# Fitting a minibinder to a polymerase nucleotidyl transferase domain-containing protein

This site mixes oily helical surfaces with clusters of charged residues, so a binder must cover nonpolar side chains without stranding charges away from water. The target is a bacterial polymerase nucleotidyl transferase domain-containing protein, and the binder has 92 residues. All structures and binding outcomes here are computed, and none comes from an experiment.

Target sequence: MKLEESLKQEILERLKPLQPEKVILFGSYAYGEPNKDSDVDVLVVTADDFIPQNFAQNMEIKLKVDRCLDGLRDRFPVDVIVHTKPMHARFVALQSAFAREILRKGIPLL

Starting binder: MKYRVKIIYADPFGPSGPNDYTVKVYRKGKKRPSARLTIDSKKGDVLISDENGRPIVEMLKVSGKSDDEEKKVEEIAEAAVEKAKRILKARR

Backbone model:
Amino acid sequence: MKLEESLKQEILERLKPLQPEKVILFGSYAYGEPNKDSDVDVLVVTADDFIPQNFAQNMEIKLKVDRCLDGLRDRFPVDVIVHTKPMHARFVALQSAFAREILRKGIPLL
Amino acid sequence: MKYRVKIIYADPFGPSGPNDYTVKVYRKGKKRPSARLTIDSKKGDVLISDENGRPIVEMLKVSGKSDDEEKKVEEIAEAAVEKAKRILKARR
């Protein structure tokens, strides 16, 4: 199995216990030319149906994802954006250049 | 020592959500981030992760002064990194 395919499989396996709605690989590893200093950029949409009411609630969601990916961070710097389903719906509706790039060029792992 | 701050993502959630920024902080002359931050610029809440993205300080409180949102986030990020260094050093 090639390195890039092995990475995608490991990301998916590590996140599986959370039963995420979406997992999207973006940035250099998805549509750029990654080097040894490149981040692994991942957007995770959790199965949660609410918008966090404060920073502590938001970080609780993010930290669950971070804990799943912790072992991967022994080998790669990993940058994670974490959304609940309604957060992600707002991100999609935003139509920012960032949102359009990820949604158009990103590699869905689910 | 000066920092270079890069705002990667701004997440303006609606009336019930936080304003979150995803931020990378670089030390002078370095190509890799030395810290990765999630910042609620409205309340000054910060989560700091290390160079590889592992969370290291989860609930830091830091104020910014600028009327300009991006500059305020940069001020918060720089101050948060310095405050985290003092916290981690004191824990030893």
């Amino acid at each position: 199995m090639k390195l890039e395919e092995s990475l995608k499989q490991e990301i998916l396996e590590r996140l599986k216990p959370l039963q995420p709605e979406k997992v999207i690989l973006f940035g250099s590893y998805a549509y750029g030319e990654p080097n040894k200093d490149s981040d692994v950029d991942v957007l995770v949409v959790t199965a949660d149906d609410f918008i966090p009411q404060n920073f502590a609630q938001n970080m609780e969601i993010k930290l669950k994802v971070d804990r799943c990916l912790d072992g991967l961070r022994d080998r790669f710097p990993v940058d994670v954006i974490v959304h609940t389903k309604p957060m992600h719906a707002r991100f999609v509706a935003l139509q920012s250049a960032f949102a359009r790039e990820i949604l158009r060029k990103g590699i869905p792992l689910l | 020592m000066k920092y270079r701050v890069k705002i990667i993502y701004a997440d303006p959630f609606g009336p019930s959500g936080p304003n979150d920024y995803t931020v990378k902080v670089y030390r002078k002359g370095k190509k890799r981030p030395s810290a990765r931050l999630t910042i609620d610029s409205k309340k000054g809440d910060v989560l700091i992760s290390d160079e590889n993205g592992r969370p290291i300080v989860e609930m830091l409180k830091v104020s910014g002064k600028s009327d300009d949102e991006e500059k305020k986030v940069e001020e918060i990020a720089e101050a948060a990194v310095e405050k985290a260094k003092r916290i981690l050093k004191a824990r030893r």

Mutations always refer to the binder. Each mutant is compared with the baseline, the best design so far, and its mutations carry forward only if it ranks higher.

## 1. Ile8Arg and Arg54Met

Honestly, the Ile8Arg/Arg54Met mutant looks like a large step backward in predicted binding. In the baseline, Ile8 grazes target Phe98, while loop residue Arg54 forms salt bridges with target Asp70 and Asp74. The mutant cannot be placed reliably, so its contacts offer no explanation.

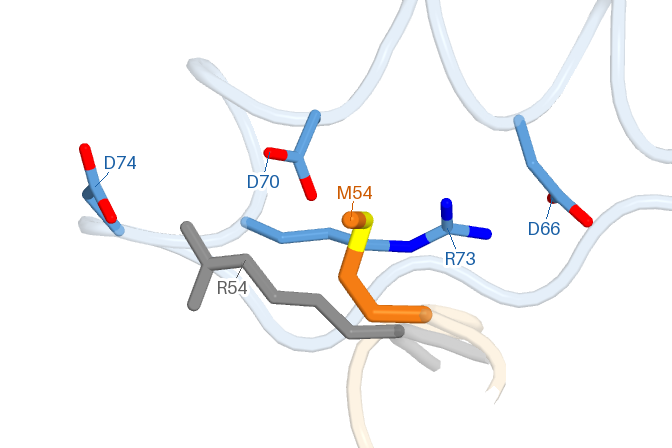
Arg54Met laid onto the earlier pose near target Asp70, Arg73 and Asp74, with the old side chain gray, the new orange and target residues blue. The close-ups each come from a single predicted structure, whose polar contacts are dashed; the description keeps to bonds found in a majority of the models.

## 2. Leu47Ile and Glu51Asn

Leu47Ile with Glu51Asn versus the baseline: predicted weaker. On strand 4, Leu47 touches target Phe55, Met59 and Leu63; isoleucine, which branches nearer the backbone, misses Leu63. Asn51 gains a hydrogen bond to the backbone of target Arg73, but the binder shifts and its Arg36 loses a salt bridge to target Asp39.

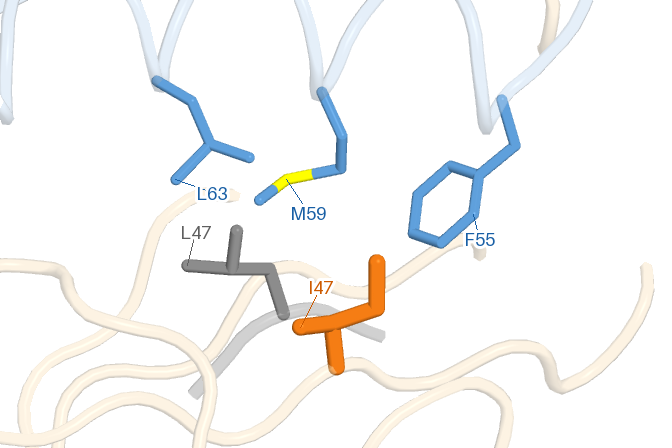
Leu47Ile beside target Phe55, Met59 and Leu63.

## 3. Arg36Glu, Leu47Met and Pro55Val

In our computations, Arg36Glu, Leu47Met and Pro55Val are predicted to weaken binding greatly. Glutamate on strand 3 might repel target Asp39, Arg36's former partner, and the other mutations replace two residues resting on target Leu63. Without a dependable pose, the cause stays uncertain.

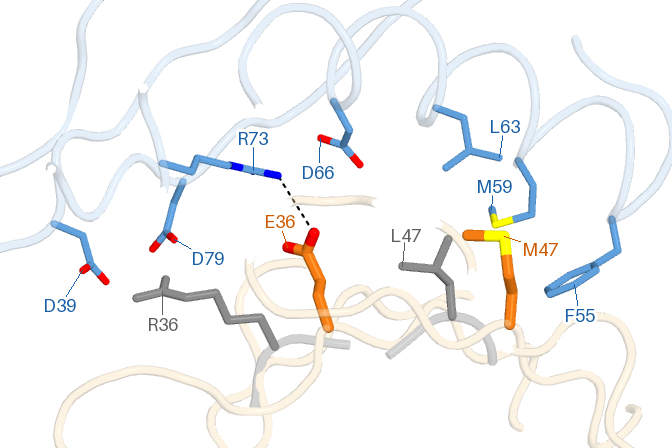
Leu47Met and Arg36Glu with target Asp39, Phe55, Met59 and Leu63.

## 4. Ile8Val and Glu51Val

If Ile8Val and Glu51Val are made, the binder is expected to bind far worse. Both positions make only glancing contacts before and after, so the effect may be indirect. The binder shifts, separating its Tyr9 from target Phe91 and its Arg36 from target Asp39. Arg36 ends up near another positive charge, target Arg73.

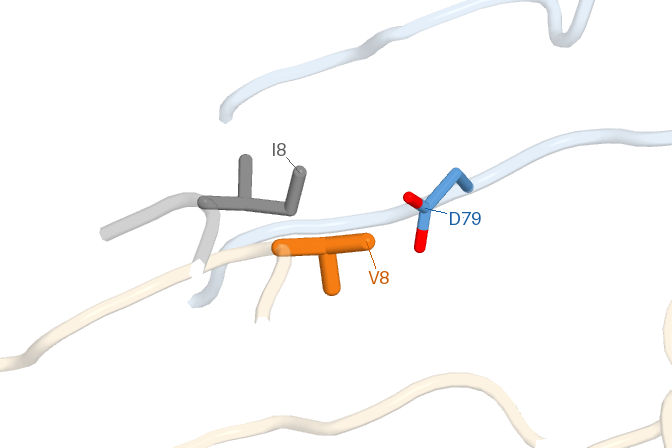
Ile8Val beside target Asp79.

## 5. Tyr9Asp, Asp45Val and Arg54Lys

Due to Tyr9Asp, Asp45Val and Arg54Lys, the modelled interaction is severely undermined. Asp9 gives up tyrosine's packing against target Ile81, Phe91 and Phe98 and its hydrogen bond to target His83. Val45 still meets target Phe55, while Lys54 keeps the salt bridge to target Asp74 but not Asp70. Their separate costs are unknown.

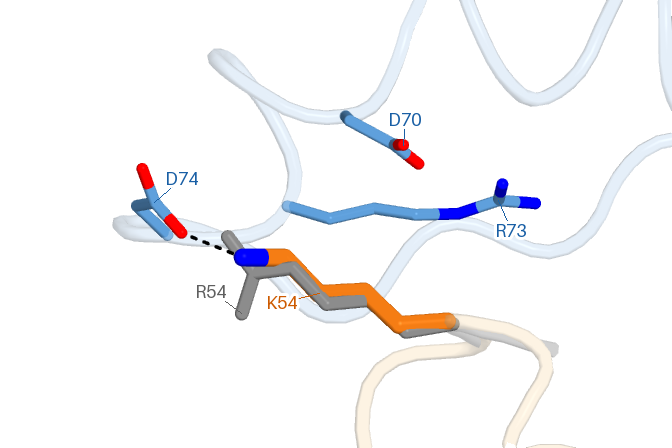
Arg54Lys beside target Asp70, Arg73 and Asp74.

## 6. Asp20Leu and Asn52Lys

The Asp20Leu/Asn52Lys mutant looks like an improvement in predicted binding, and both mutations carry forward. On strand 2, position 20 trades a hydrogen bond to target Asn58 for packing against target Phe55. Lys52 preserves the loop's backbone hydrogen bonds to target Arg73 and Val78 and also leans on target Pro77. Extra nonpolar contact plausibly helps, though either mutation could be responsible.

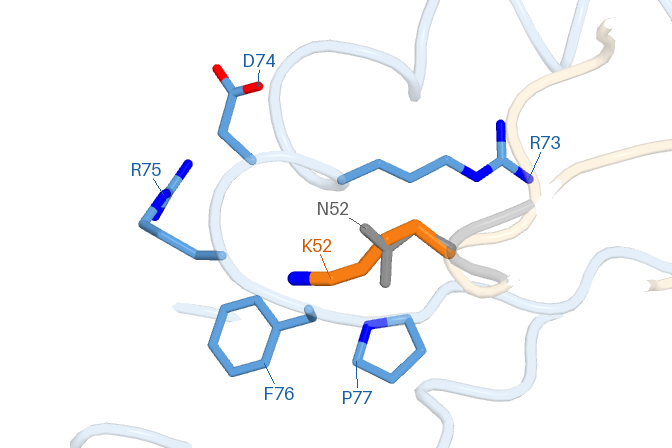
Asn52Lys beside target Arg73, Phe76 and Pro77.

## 7. Asp40Asn and Leu47His

Asp40Asn with Leu47His versus the new baseline: predicted much weaker. Asn40 still touches target Phe55, and His47 still touches target Phe55, Met59 and Leu63. A polar ring may suit that oily patch poorly. Elsewhere, binder Lys52 loses its backbone hydrogen bond to target Arg73.

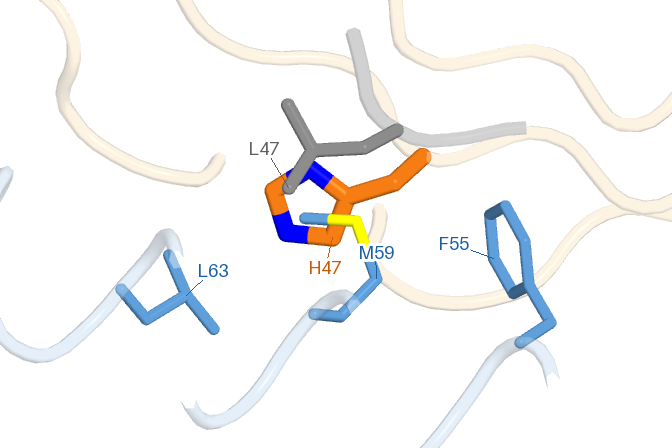
Leu47His beside target Phe55, Met59 and Leu63.

## 8. Lys24Asn and Leu47Met

Our calculations predict that Lys24Asn with Leu47Met weakens binding sharply. Lys24 on strand 2 bridges target Asp39 and Asp79, whereas the shorter, neutral asparagine holds neither. Met47 exchanges target Leu63 for Lys62. Lost charge pairing is a plausible cost, although altered packing may contribute.

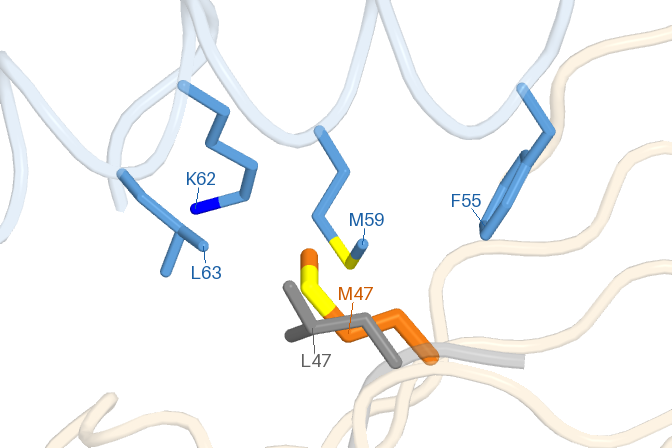
Leu47Met among target Phe55, Met59, Lys62 and Leu63.

## 9. Pro15Tyr and Gly53Glu

With Pro15Tyr and Gly53Glu, the binder is expected to bind far worse. Pro15 touches target Asn54; tyrosine extends this to target Gln53 and Phe55, adding a hydrogen bond. However, binder positions 52 and 53 both lose backbone hydrogen bonds to target Arg73. Glycine may permit a loop shape that larger residues resist.

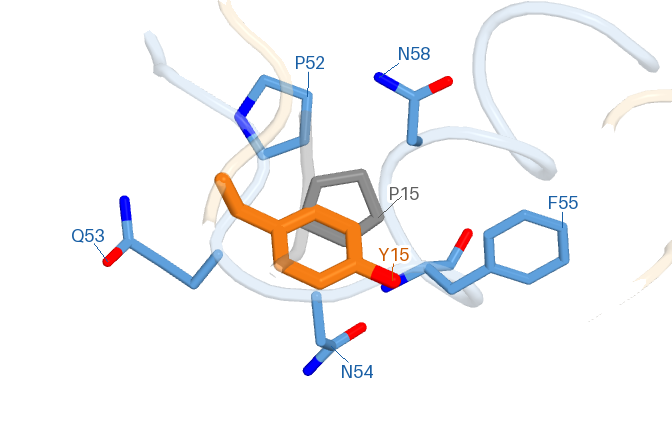
Pro15Tyr beside target Gln53, Asn54 and Phe55.

## 10. Ala10Ser, Phe13Leu and Thr22His

Through Ala10Ser, Phe13Leu and Thr22His, the predicted interaction is reinforced, and all three join the baseline. Where Phe13 rests against target Arg90, Leu13 meets target Ile51 and Met87, natural partners for an aliphatic side chain. Nearby, binder Asp11 gains a hydrogen bond to target His83, and binder Ile8 settles against target Phe98. Positions 10 and 22 make no lasting target contact but could act indirectly.

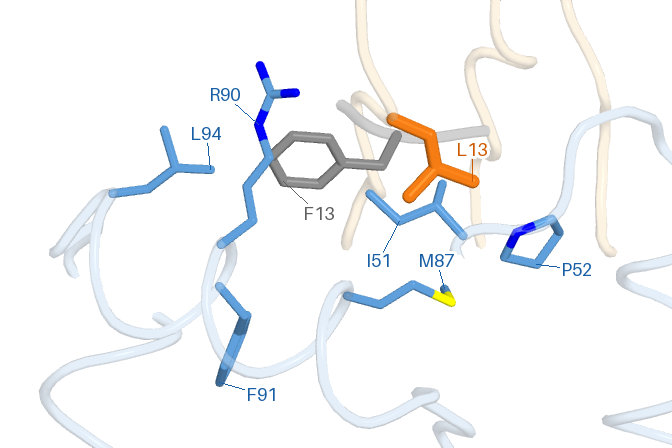
Phe13Leu among target Ile51, Met87 and Arg90.

## 11. Tyr9Asp, Leu13Phe and Leu47Pro

Frankly, the Tyr9Asp/Leu13Phe/Leu47Pro mutant looks like a major setback in the prediction. Three packing residues change at once, and proline, lacking a backbone amide hydrogen, may disrupt strand 4. No trustworthy pose emerges to test that idea.

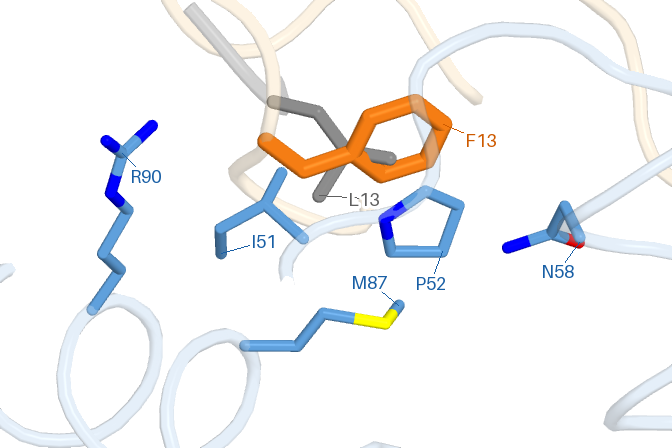
Leu13Phe with target Ile51, Met87 and Arg90.

## 12. Lys52Glu and Arg54Met

Lys52Glu with Arg54Met versus the baseline: computed to be far weaker. Both positions lose all stable target contact, including the backbone pairing with target Val78 and the salt bridge to target Asp74. Making this loop more negative at two positions may dislodge it from its acidic neighbours.

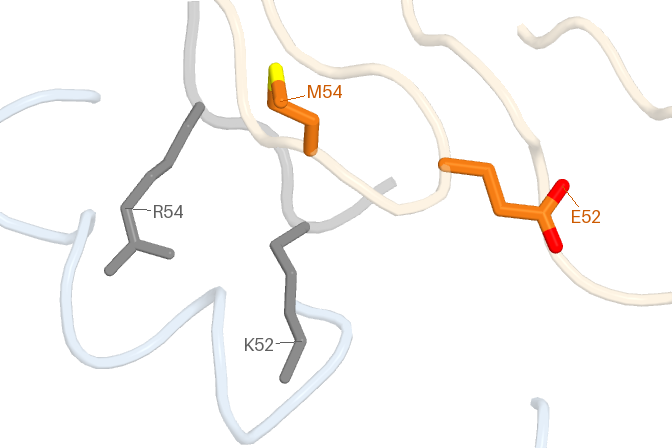
Lys52Glu and Arg54Met, with the old binder laid onto the new pose.

## 13. Asp11Ser, Pro12Glu and Arg54Glu

In our computations, Asp11Ser, Pro12Glu and Arg54Glu are predicted to leave binding about unchanged. Ser11 drops the hydrogen bond to target His83, Glu12 leaves target Leu94, and Glu54 swaps a salt bridge to target Asp74 for a like charge near target Asp70. The contacts do not explain this tolerance, but Arg54 is evidently dispensable in this combination.

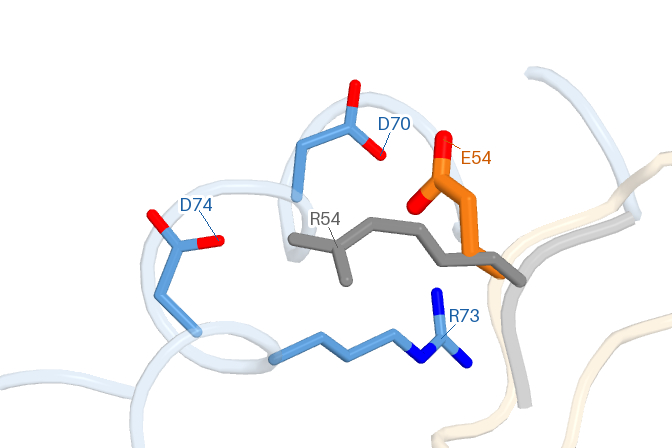
Arg54Glu beside target Asp70, Arg73 and Asp74.

## 14. Leu47Phe, Gly53Arg and Pro55Lys

If Leu47Phe, Gly53Arg and Pro55Lys are made, predicted binding is much worse. Phe47 adds contact with target Leu63, but Arg53 loses the backbone hydrogen bond to target Arg73, and Lys55 leaves target Leu63 and Asp66. The binder also shifts, perhaps because glycine and proline help set the loop's shape.

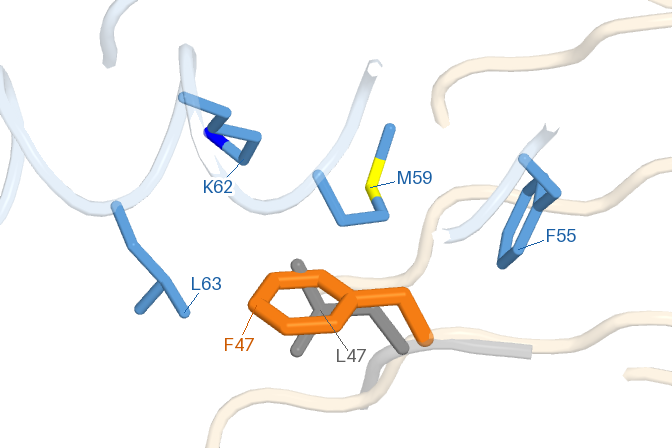
Leu47Phe among target Phe55, Met59, Lys62 and Leu63.

## 15. Tyr9Asp and Glu58Asp

Under Tyr9Asp and Glu58Asp, the modelled interaction is essentially undisturbed. Asp9 loses target Ile81 but retains Phe98, and Asp58 touches target Met59 as glutamate does. This suggests that Tyr9Asp alone need not explain mutants 5 and 11.

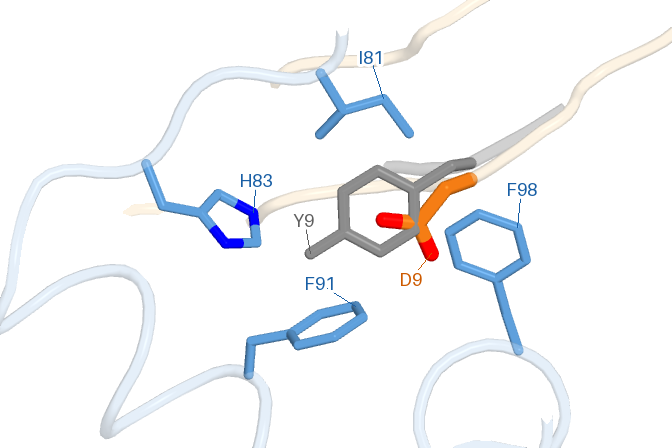
Tyr9Asp beside target Ile81, His83, Phe91 and Phe98.

## 16. Lys52Gly and Arg54Ile

The Lys52Gly/Arg54Ile mutant looks like a long step backward in predicted binding. Gly52 keeps its hydrogen bond to target Arg73 but loses target Pro77 and the backbone pairing with target Val78. Ile54 merely brushes target Asp70. A more flexible loop with fewer contacts may seat less securely.

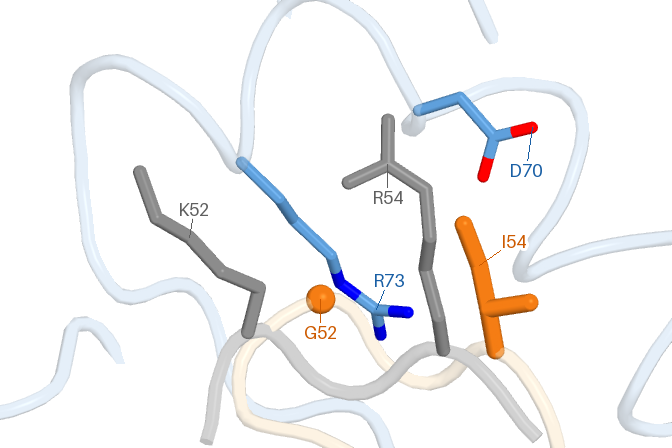
Lys52Gly and Arg54Ile near target Asp70 and Arg73, with the old binder laid onto the new pose.

## 17. Asp40Ile and Arg54Asn

Asp40Ile with Arg54Asn versus the baseline: predicted far weaker. Ile40 stays against target Phe55. Asn54 still touches target Arg73 but loses the bonds to target Asp70 and Asp74, and binder Arg32 loses its salt bridge to target Asp37. Since mutant 13 tolerates losing Arg54, these contacts are at best a partial explanation.

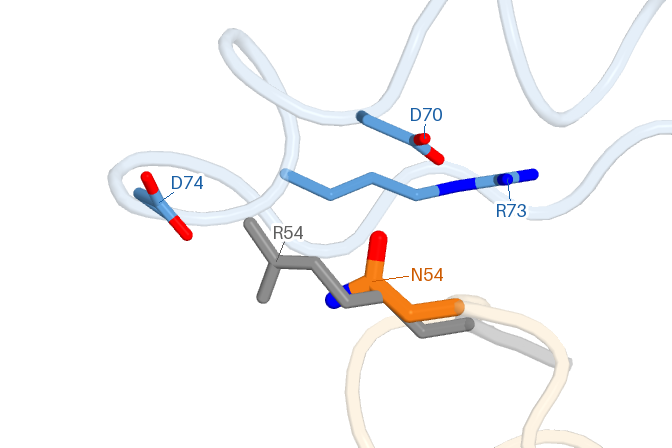
Arg54Asn beside target Asp70, Arg73 and Asp74.

## 18. Leu47Phe, Pro55Lys and Met59Pro

Our calculations predict that Leu47Phe, Pro55Lys and Met59Pro weaken binding. Phe47 again reaches target Leu63, but Lys55 loses target Asp66. Binder Met59 covers target Phe55 and Met59, whereas proline only skims the former. Binder Lys52 also loses its backbone pairing with target Val78, suggesting a distorted loop.

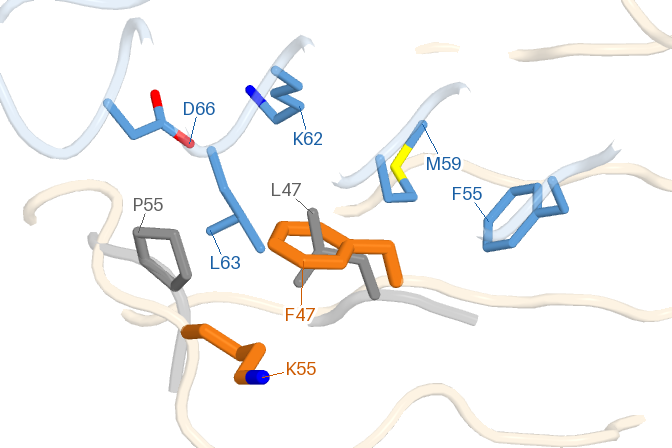
Leu47Phe and Pro55Lys with target Phe55, Met59, Leu63 and Asp66.

## What this target wants from a binder

The best design overall is mutant 10, which carries Ala10Ser, Phe13Leu, Asp20Leu, Thr22His and Asn52Lys. It ranks above the start and has a confidently predicted interface.

Final binder: MKYRVKIIYSDPLGPSGPNLYHVKVYRKGKKRPSARLTIDSKKGDVLISDEKGRPIVEMLKVSGKSDDEEKKVEEIAEAAVEKAKRILKARR

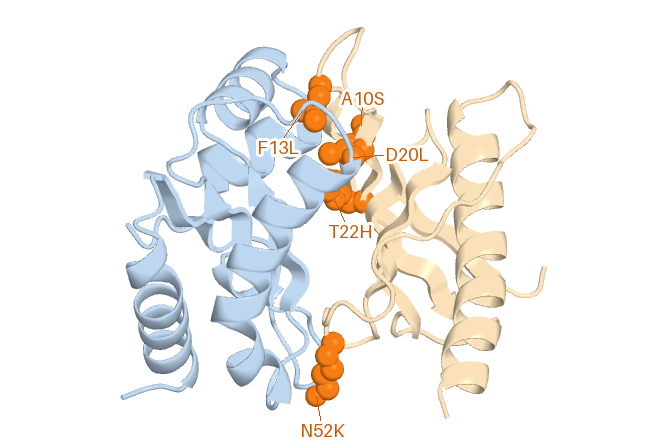
The final complex, with the target pale blue, the binder pale orange and side chains that differ from the start as orange spheres.

The predictions favor leucines on the nonpolar patches: binder Leu13 against target Ile51 and Met87, and binder Leu20 and Leu47, supported by binder Met59, around target Phe55. They also favor keeping positive side chains at binder positions 24 and 36, facing target Asp39 and Asp79. In the binder's loop, the preferred combination is Lys52, Gly53 and Pro55, with backbone hydrogen bonds to target Arg73 and Val78.

The predictions discourage replacing Leu47 or reshaping that loop, even when new contacts appear. Binder Arg54 is worth keeping, although one combination tolerates glutamate there, and binder positions 9, 11, 12 and 58 show some latitude. Because every mutant changes several residues, these preferences are inferences from combinations.